User: The target is a Brachybacterium protein of the polyketide cyclase / dehydrase and lipid transport family.

Target sequence: MRSRPASVVCVVRGGAQEARALVEEFFTSRGWTPRAQVDGTIAYEHGSRRRTILLGALAGRRFFLTAVTEVREGDHATEIHYRWGPGAGLALGGTIGRSRAERVHTQLAAELEAQLERSGHLLQVRRR

Starting minibinder: NEEEGETEEEREEVEEEFEKIFAKSYKASKKLFIRMMKEEGTLTEEALEEFVEMFKEAEEEALENYSASELRQLVKAQKANVEALEQ

This is the structural model for those sequences.
């Protein structure tokens, strides 16, 4: 089985500080908790690890999910890199975790794109 | 996601499949839960009641919120999870 790489890049106008604020507002308004990483990226977490271990796919909306965001400032625009997938904890159900994460993050990515477009920030979207 | 044409027969069939995998999931997860709670020294009647309630809530949520198509996907995913737990 080969899953496609799970990422989206949103190219937005403005600088990195503004892009980080847009991303943070997007995720925290939806109940995701930021965790700064040592490499400068920010991980967002949602759900319950214990419920996910015990319930598997039955954990529903509380299925433990993570995503990693990275803001890369360019010459005339800023890139918001939003990725999820196999790098998350393997023990949290492998295939189940990937399928749930793919569904949730595909929807969230679409919502982020729409929010950035409505606010006039979005220049381009690249998907892998 | 609701698909036009979901019949009562289709729904009942997938719910029977769901209840079968749900029962297996409950059994496997209860063993794991008891082991975890014993290792922590926190196994009590209250902890078991909370575990049971958690599974009842999950069952109700799935039956109330998923279409037949979504329930089929859930059953498939949960079979894989139960297999991993039982190895």

Model: Every structure here, and every gain, loss or tie in binding, is computed rather than measured.

User: Binder S29 hydrogen-bonds to the backbone of target L54, and binder Q78 to that of target L55 and A57. Does S29A/Q78D reduce the hold on the target?

Model: Yes, the predicted hold is reduced, and no reliable pose emerges. Lost hydrogen bonds may contribute, but neither substitution can be blamed alone.

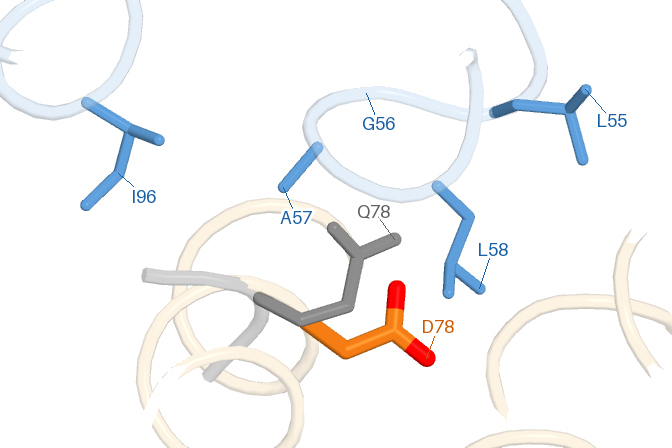
Q78D near target L55, A57 and L58, with the old side chain gray, the new one orange and the target's residues blue. Here and below, any dashes link polar atoms that lie close in one sampled model; only those that persist from model to model count as bonds in the text.

User: Binder E57, in helix 2, has no stable contact. Is the E57R variant a weaker or stronger partner?

Model: Neither, by prediction. Its pose is uncertain, so contacts cannot explain the tie. The parent sequence stays.

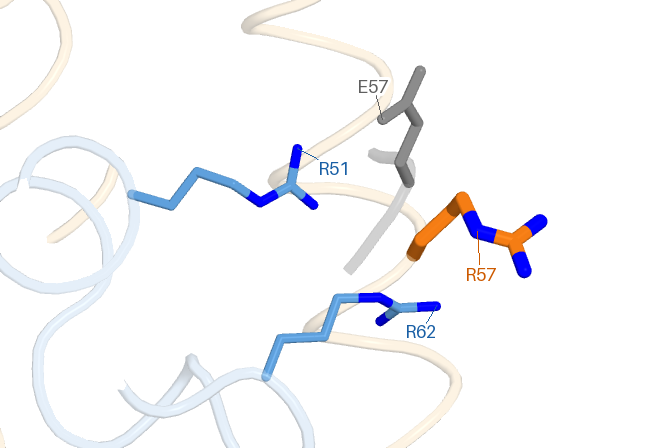
E57R with target R51 and R62.

User: Binder E40 forms a salt bridge with target R50, and binder Q78 bonds to the target's backbone. Is E40V/Q78W predicted to be the better binder?

Model: No, predicted worse, with no dependable pose. Valine cannot pair with arginine, and tryptophan may be too bulky, but their effects are not separated.

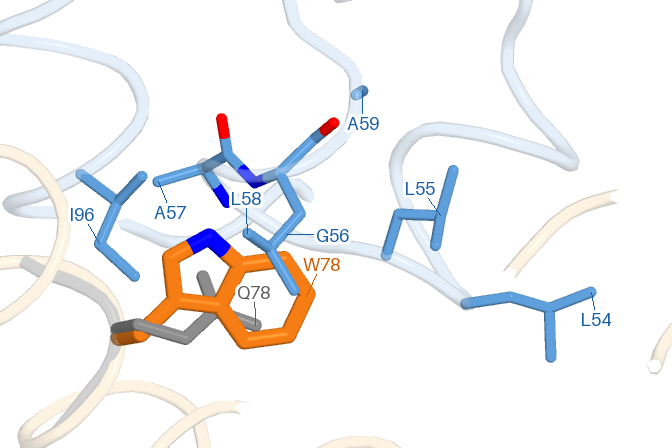
Q78W near target L55, A57 and L58, with the variant laid onto the parent's pose.

User: Binder A77, in helix 3, rests against target I96. Where does A77D stand relative to the parent sequence?

Model: Ahead in predicted binding, so it becomes the parent sequence. D77 meets target G94 and T95 and hydrogen-bonds to the T95 backbone. A short carboxylate suits the exposed backbone NH groups at a helix's start, which probably explains the gain. Binder E57 also gains a salt bridge with target R51.

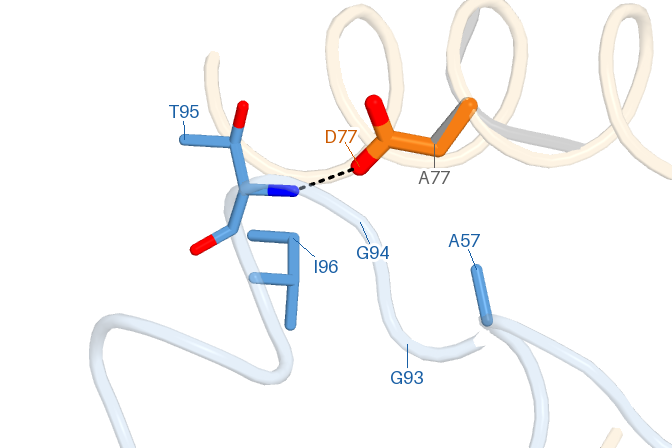
A77D beside target G94, T95 and I96, with the old binder laid onto the new pose.

User: Binder I21 has no lasting target contact, while binder Q78 touches target L58 and bonds to nearby backbone. Does I21E/Q78D loosen the hold?

Model: Yes, the predicted hold is greatly reduced, and the pose is unresolved. A charge at 21 might disturb the binder's own packing, though that is not isolated.

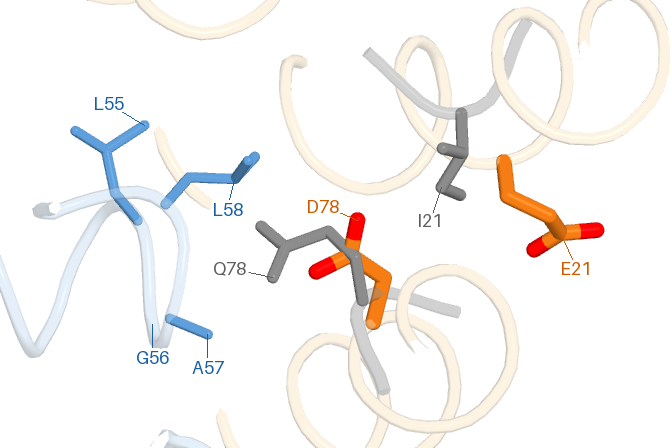
Q78D/I21E, with target L55, A57 and L58.

User: Binder N81 hydrogen-bonds to the backbone of target L92, one turn from binder Q78 and its backbone bonds. Is Q78D/N81H a weaker or stronger partner?

Model: Stronger, the predictions suggest, and it is the new parent sequence. D78 keeps only the contact with target L58. H81 bonds to the backbone of target I53 and lies against L54, L55 and G56. Its ring offers both a polar group and a flat face, which may offset the bonds lost at 78, but the gain belongs to the pair.

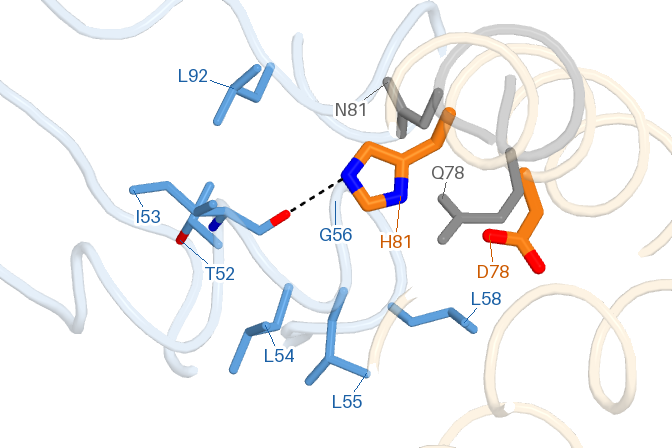
Q78D/N81H near target I53, L54, L55, G56 and L58.

User: Binder S29 touches target L54 and bonds to its backbone, and binder D78 touches target L58. Is S29A/D78T predicted to bind better?

Model: Yes, predicted better, and both substitutions carry forward. A29 and T78 keep those leucine contacts, and binder E61 gains target G60. Less polar side chains plausibly suit the leucines, and the serine's hydrogen bond appears dispensable here.

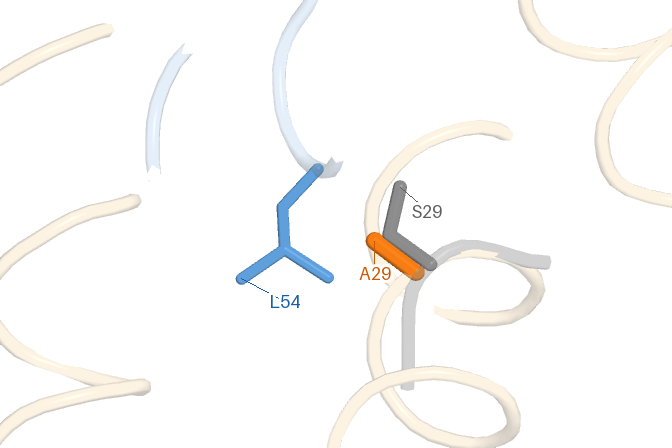
S29A beside target L54.

User: Binder D77 now bonds to the backbone of target T95 and I96. Where does D77V stand against the parent sequence?

Model: Far behind in predicted binding. V77 touches target G93 and I96, but its side chain cannot hydrogen-bond, the likely cost. Binder E61 also loses its backbone bond to target R61.

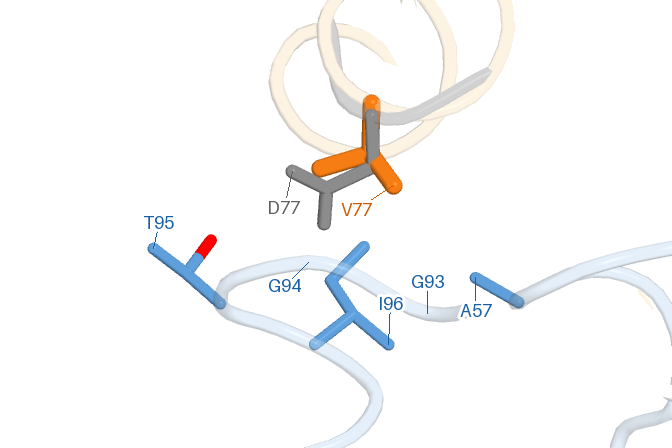
D77V near target G93, T95 and I96.

User: Binder E40 pairs with target R50, and binder D77 with the backbone of target T95 and I96. Does E40L/D77E reduce the hold?

Model: Yes, the predicted hold drops sharply. L40 makes no stable contact, and E77 touches target A57 and I96 without the backbone bonds. Losing polar anchors at separate sites probably compounds the damage.

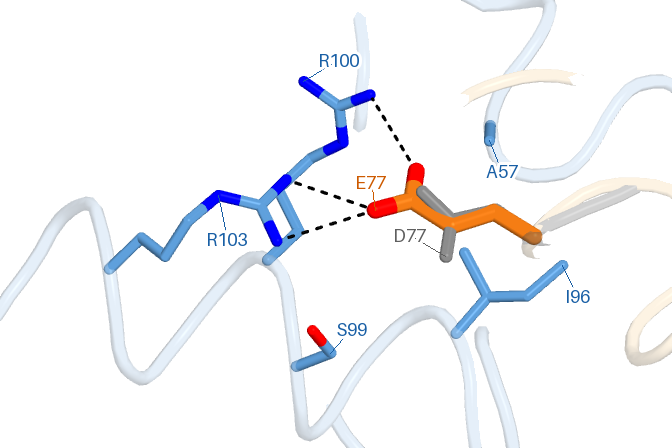
D77E near target A57 and I96, with the old binder laid onto the new pose.

User: Binder F55 lies against target L55, and binder D77 makes those same backbone bonds. Is F55E/D77E a weaker or stronger partner?

Model: Weaker, as modelled. This time E77 keeps the backbone bonds, so glutamate can fit. However, E55 only grazes target L55, and binder A58 loses target L55 and L58. Reduced nonpolar packing is a plausible cause.

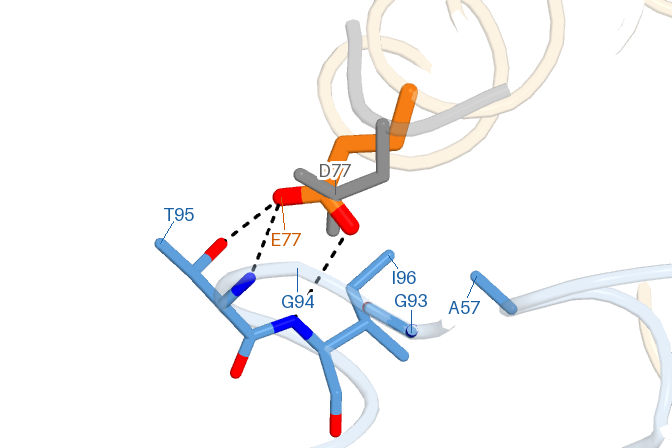
D77E beside target G94, T95 and I96.

User: Binder F22, in helix 1, touches target L58. Is F22Y predicted to be the better binder?

Model: No, predicted comparable, and the parent sequence stays. Y22 has no persistent target contact, suggesting that this one contributes little.

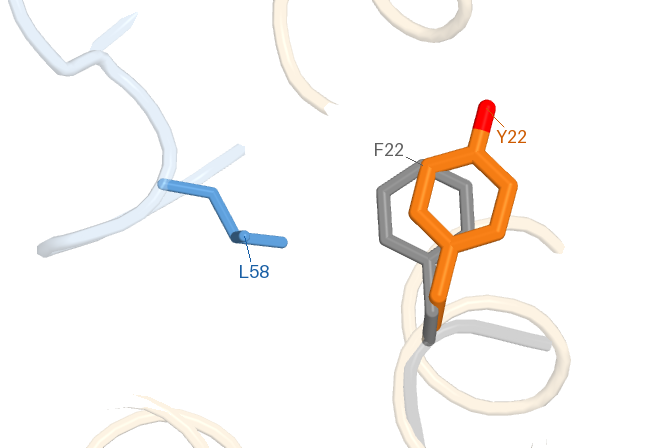
F22Y with target L58.

User: Where does D77I, replacing the aspartate bonded to the backbone of target T95 and I96, stand against the parent sequence?

Model: Far behind, by prediction. I77 still touches both residues but forms no hydrogen bonds. As with valine, nonpolar contact seems a poor replacement for the carboxylate.

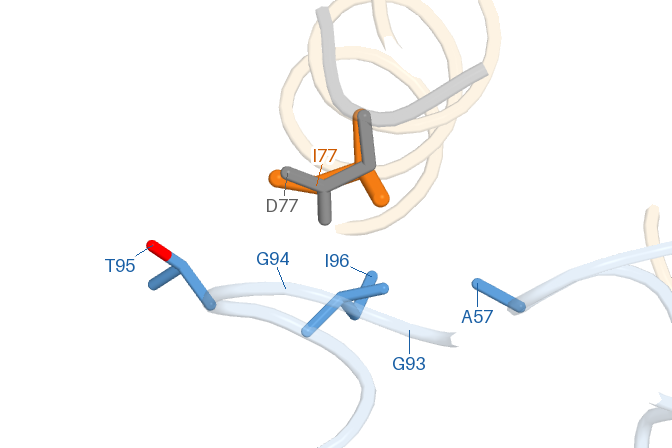
D77I beside target G94, T95 and I96.

User: Binder H81 bonds to the backbone of target I53 and covers L54 through G56, while binder L85 just brushes target I53 and L54. Does H81E/L85M reduce the hold?

Model: Yes, the predicted hold is much reduced, with no trustworthy pose. Glutamate lacks histidine's ring and hydrogen-bond donor, which may matter, though L85M could contribute.

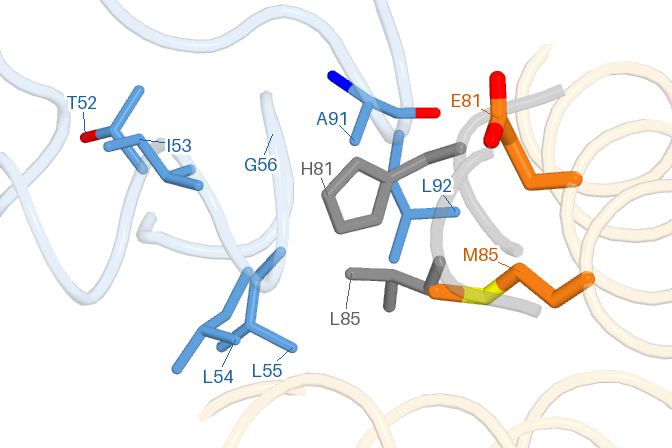
H81E/L85M near target I53, L54, L55 and G56.

User: Binder F18 touches target L58, and Y66, in a binder loop, touches target I96. Is F18E/Y66I a weaker or stronger partner?

Model: Weaker, it is predicted. Neither new residue keeps a stable contact, and despite some gains elsewhere, binder A58 loses target L55 and L58. The aromatic rings probably help cover these nonpolar side chains.

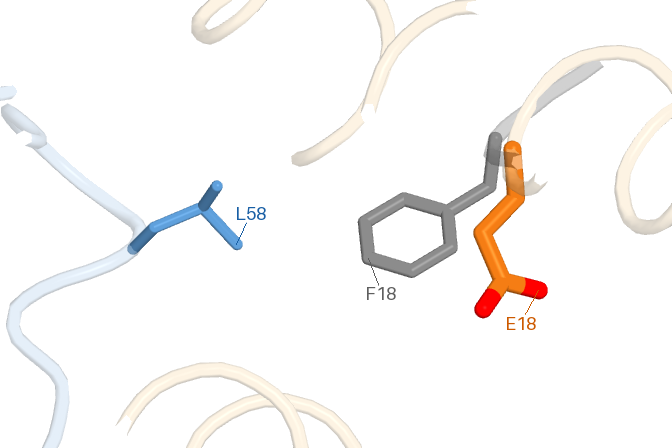
F18E with target L58.

User: Binder E61 touches target G60 and bonds to the R61 backbone, while binder Y66 meets target I96. Is E61D/Y66Q predicted to bind better?

Model: No, predicted worse. Both positions lose steady contact with the target. Aspartate may be too short to reach the target's loop, and glutamine lacks tyrosine's broad face.

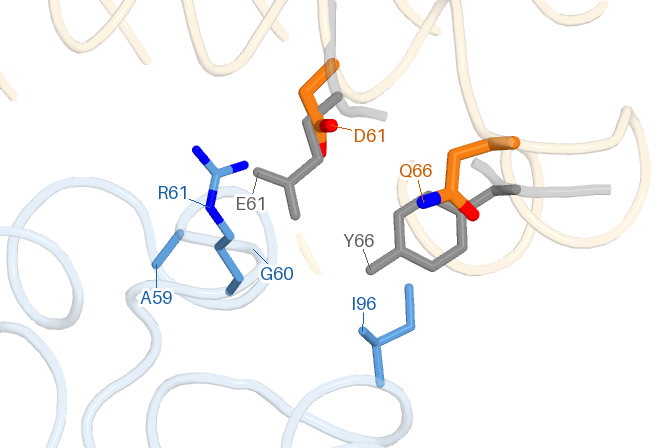
E61D/Y66Q near target G60, R61 and I96.

User: Binder M54 spans target R51, L54 and L55, and binder H81 meets target I53 through G56. Where does M54V/H81R stand against the parent sequence?

Model: Far behind in predicted binding. V54 reaches only target R51, while R81 keeps the bond to the target I53 backbone but loses the packing. That bond appears insufficient when both positions uncover the leucines.

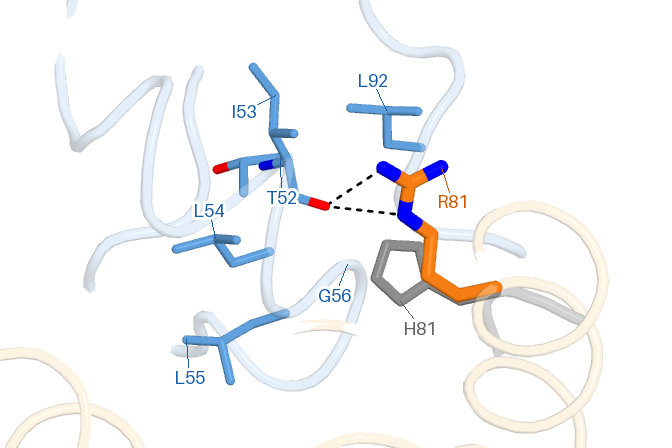
H81R near target I53, L54, L55 and G56.

User: Does H81P alone, replacing the histidine that lies along target I53 through G56, reduce the hold?

Model: Yes, the predicted hold is greatly reduced, and no credible pose appears. Proline cannot donate the hydrogen bond and may also distort binder helix 3.

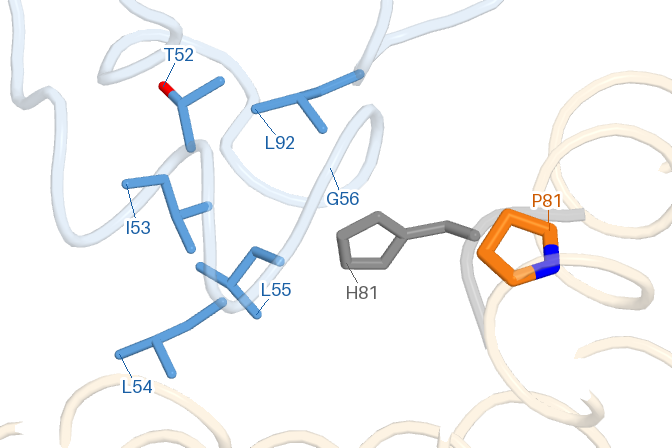
H81P near target I53, L54, L55 and G56, with the variant laid onto the parent's pose.

User: Which design is best overall?

Model: The one with S29A/A77D/Q78T/N81H. It is predicted to bind far better than the start, and its interface is modelled with confidence.

Final sequence: NEEEGETEEEREEVEEEFEKIFAKSYKAAKKLFIRMMKEEGTLTEEALEEFVEMFKEAEEEALENYSASELRQLVKDTKAHVEALEQ

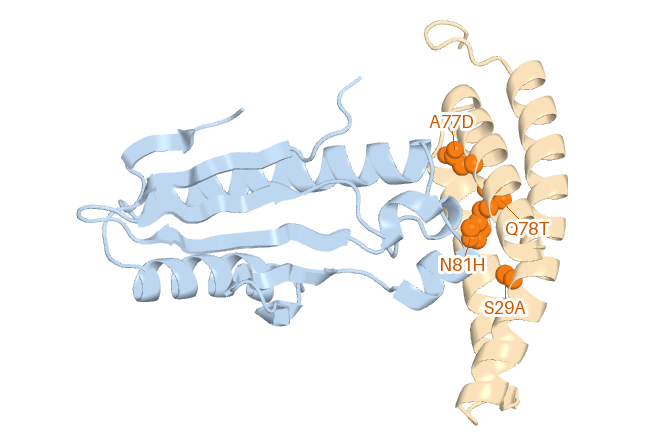
The whole final complex, with the target pale blue, the binder pale orange and side chains that differ from the start as orange spheres.

User: What does this target want from a binder?

Model: The predictions favor nonpolar cover for target L54, L55 and L58, supplied by binder residues including F18, A29, L32, F33, M54, F55 and L74, with threonine at 78 and Y66 over target I96.

Around that patch, they favor well-placed polar groups. The clearest is aspartate at binder 77, bonding to the backbone of target T95 and I96. Histidine at binder 81 combines packing with a bond to the target I53 backbone. Binder E40 facing target R50 and binder E61 reaching the target R61 backbone also look useful, although the evidence comes from paired substitutions.

The predictions argue most directly against valine or isoleucine at binder 77 and proline at 81. Less certainly, they disfavor glutamate or arginine at 81, and replacing the large nonpolar residues at 18, 54, 55 and 66 with smaller or charged ones.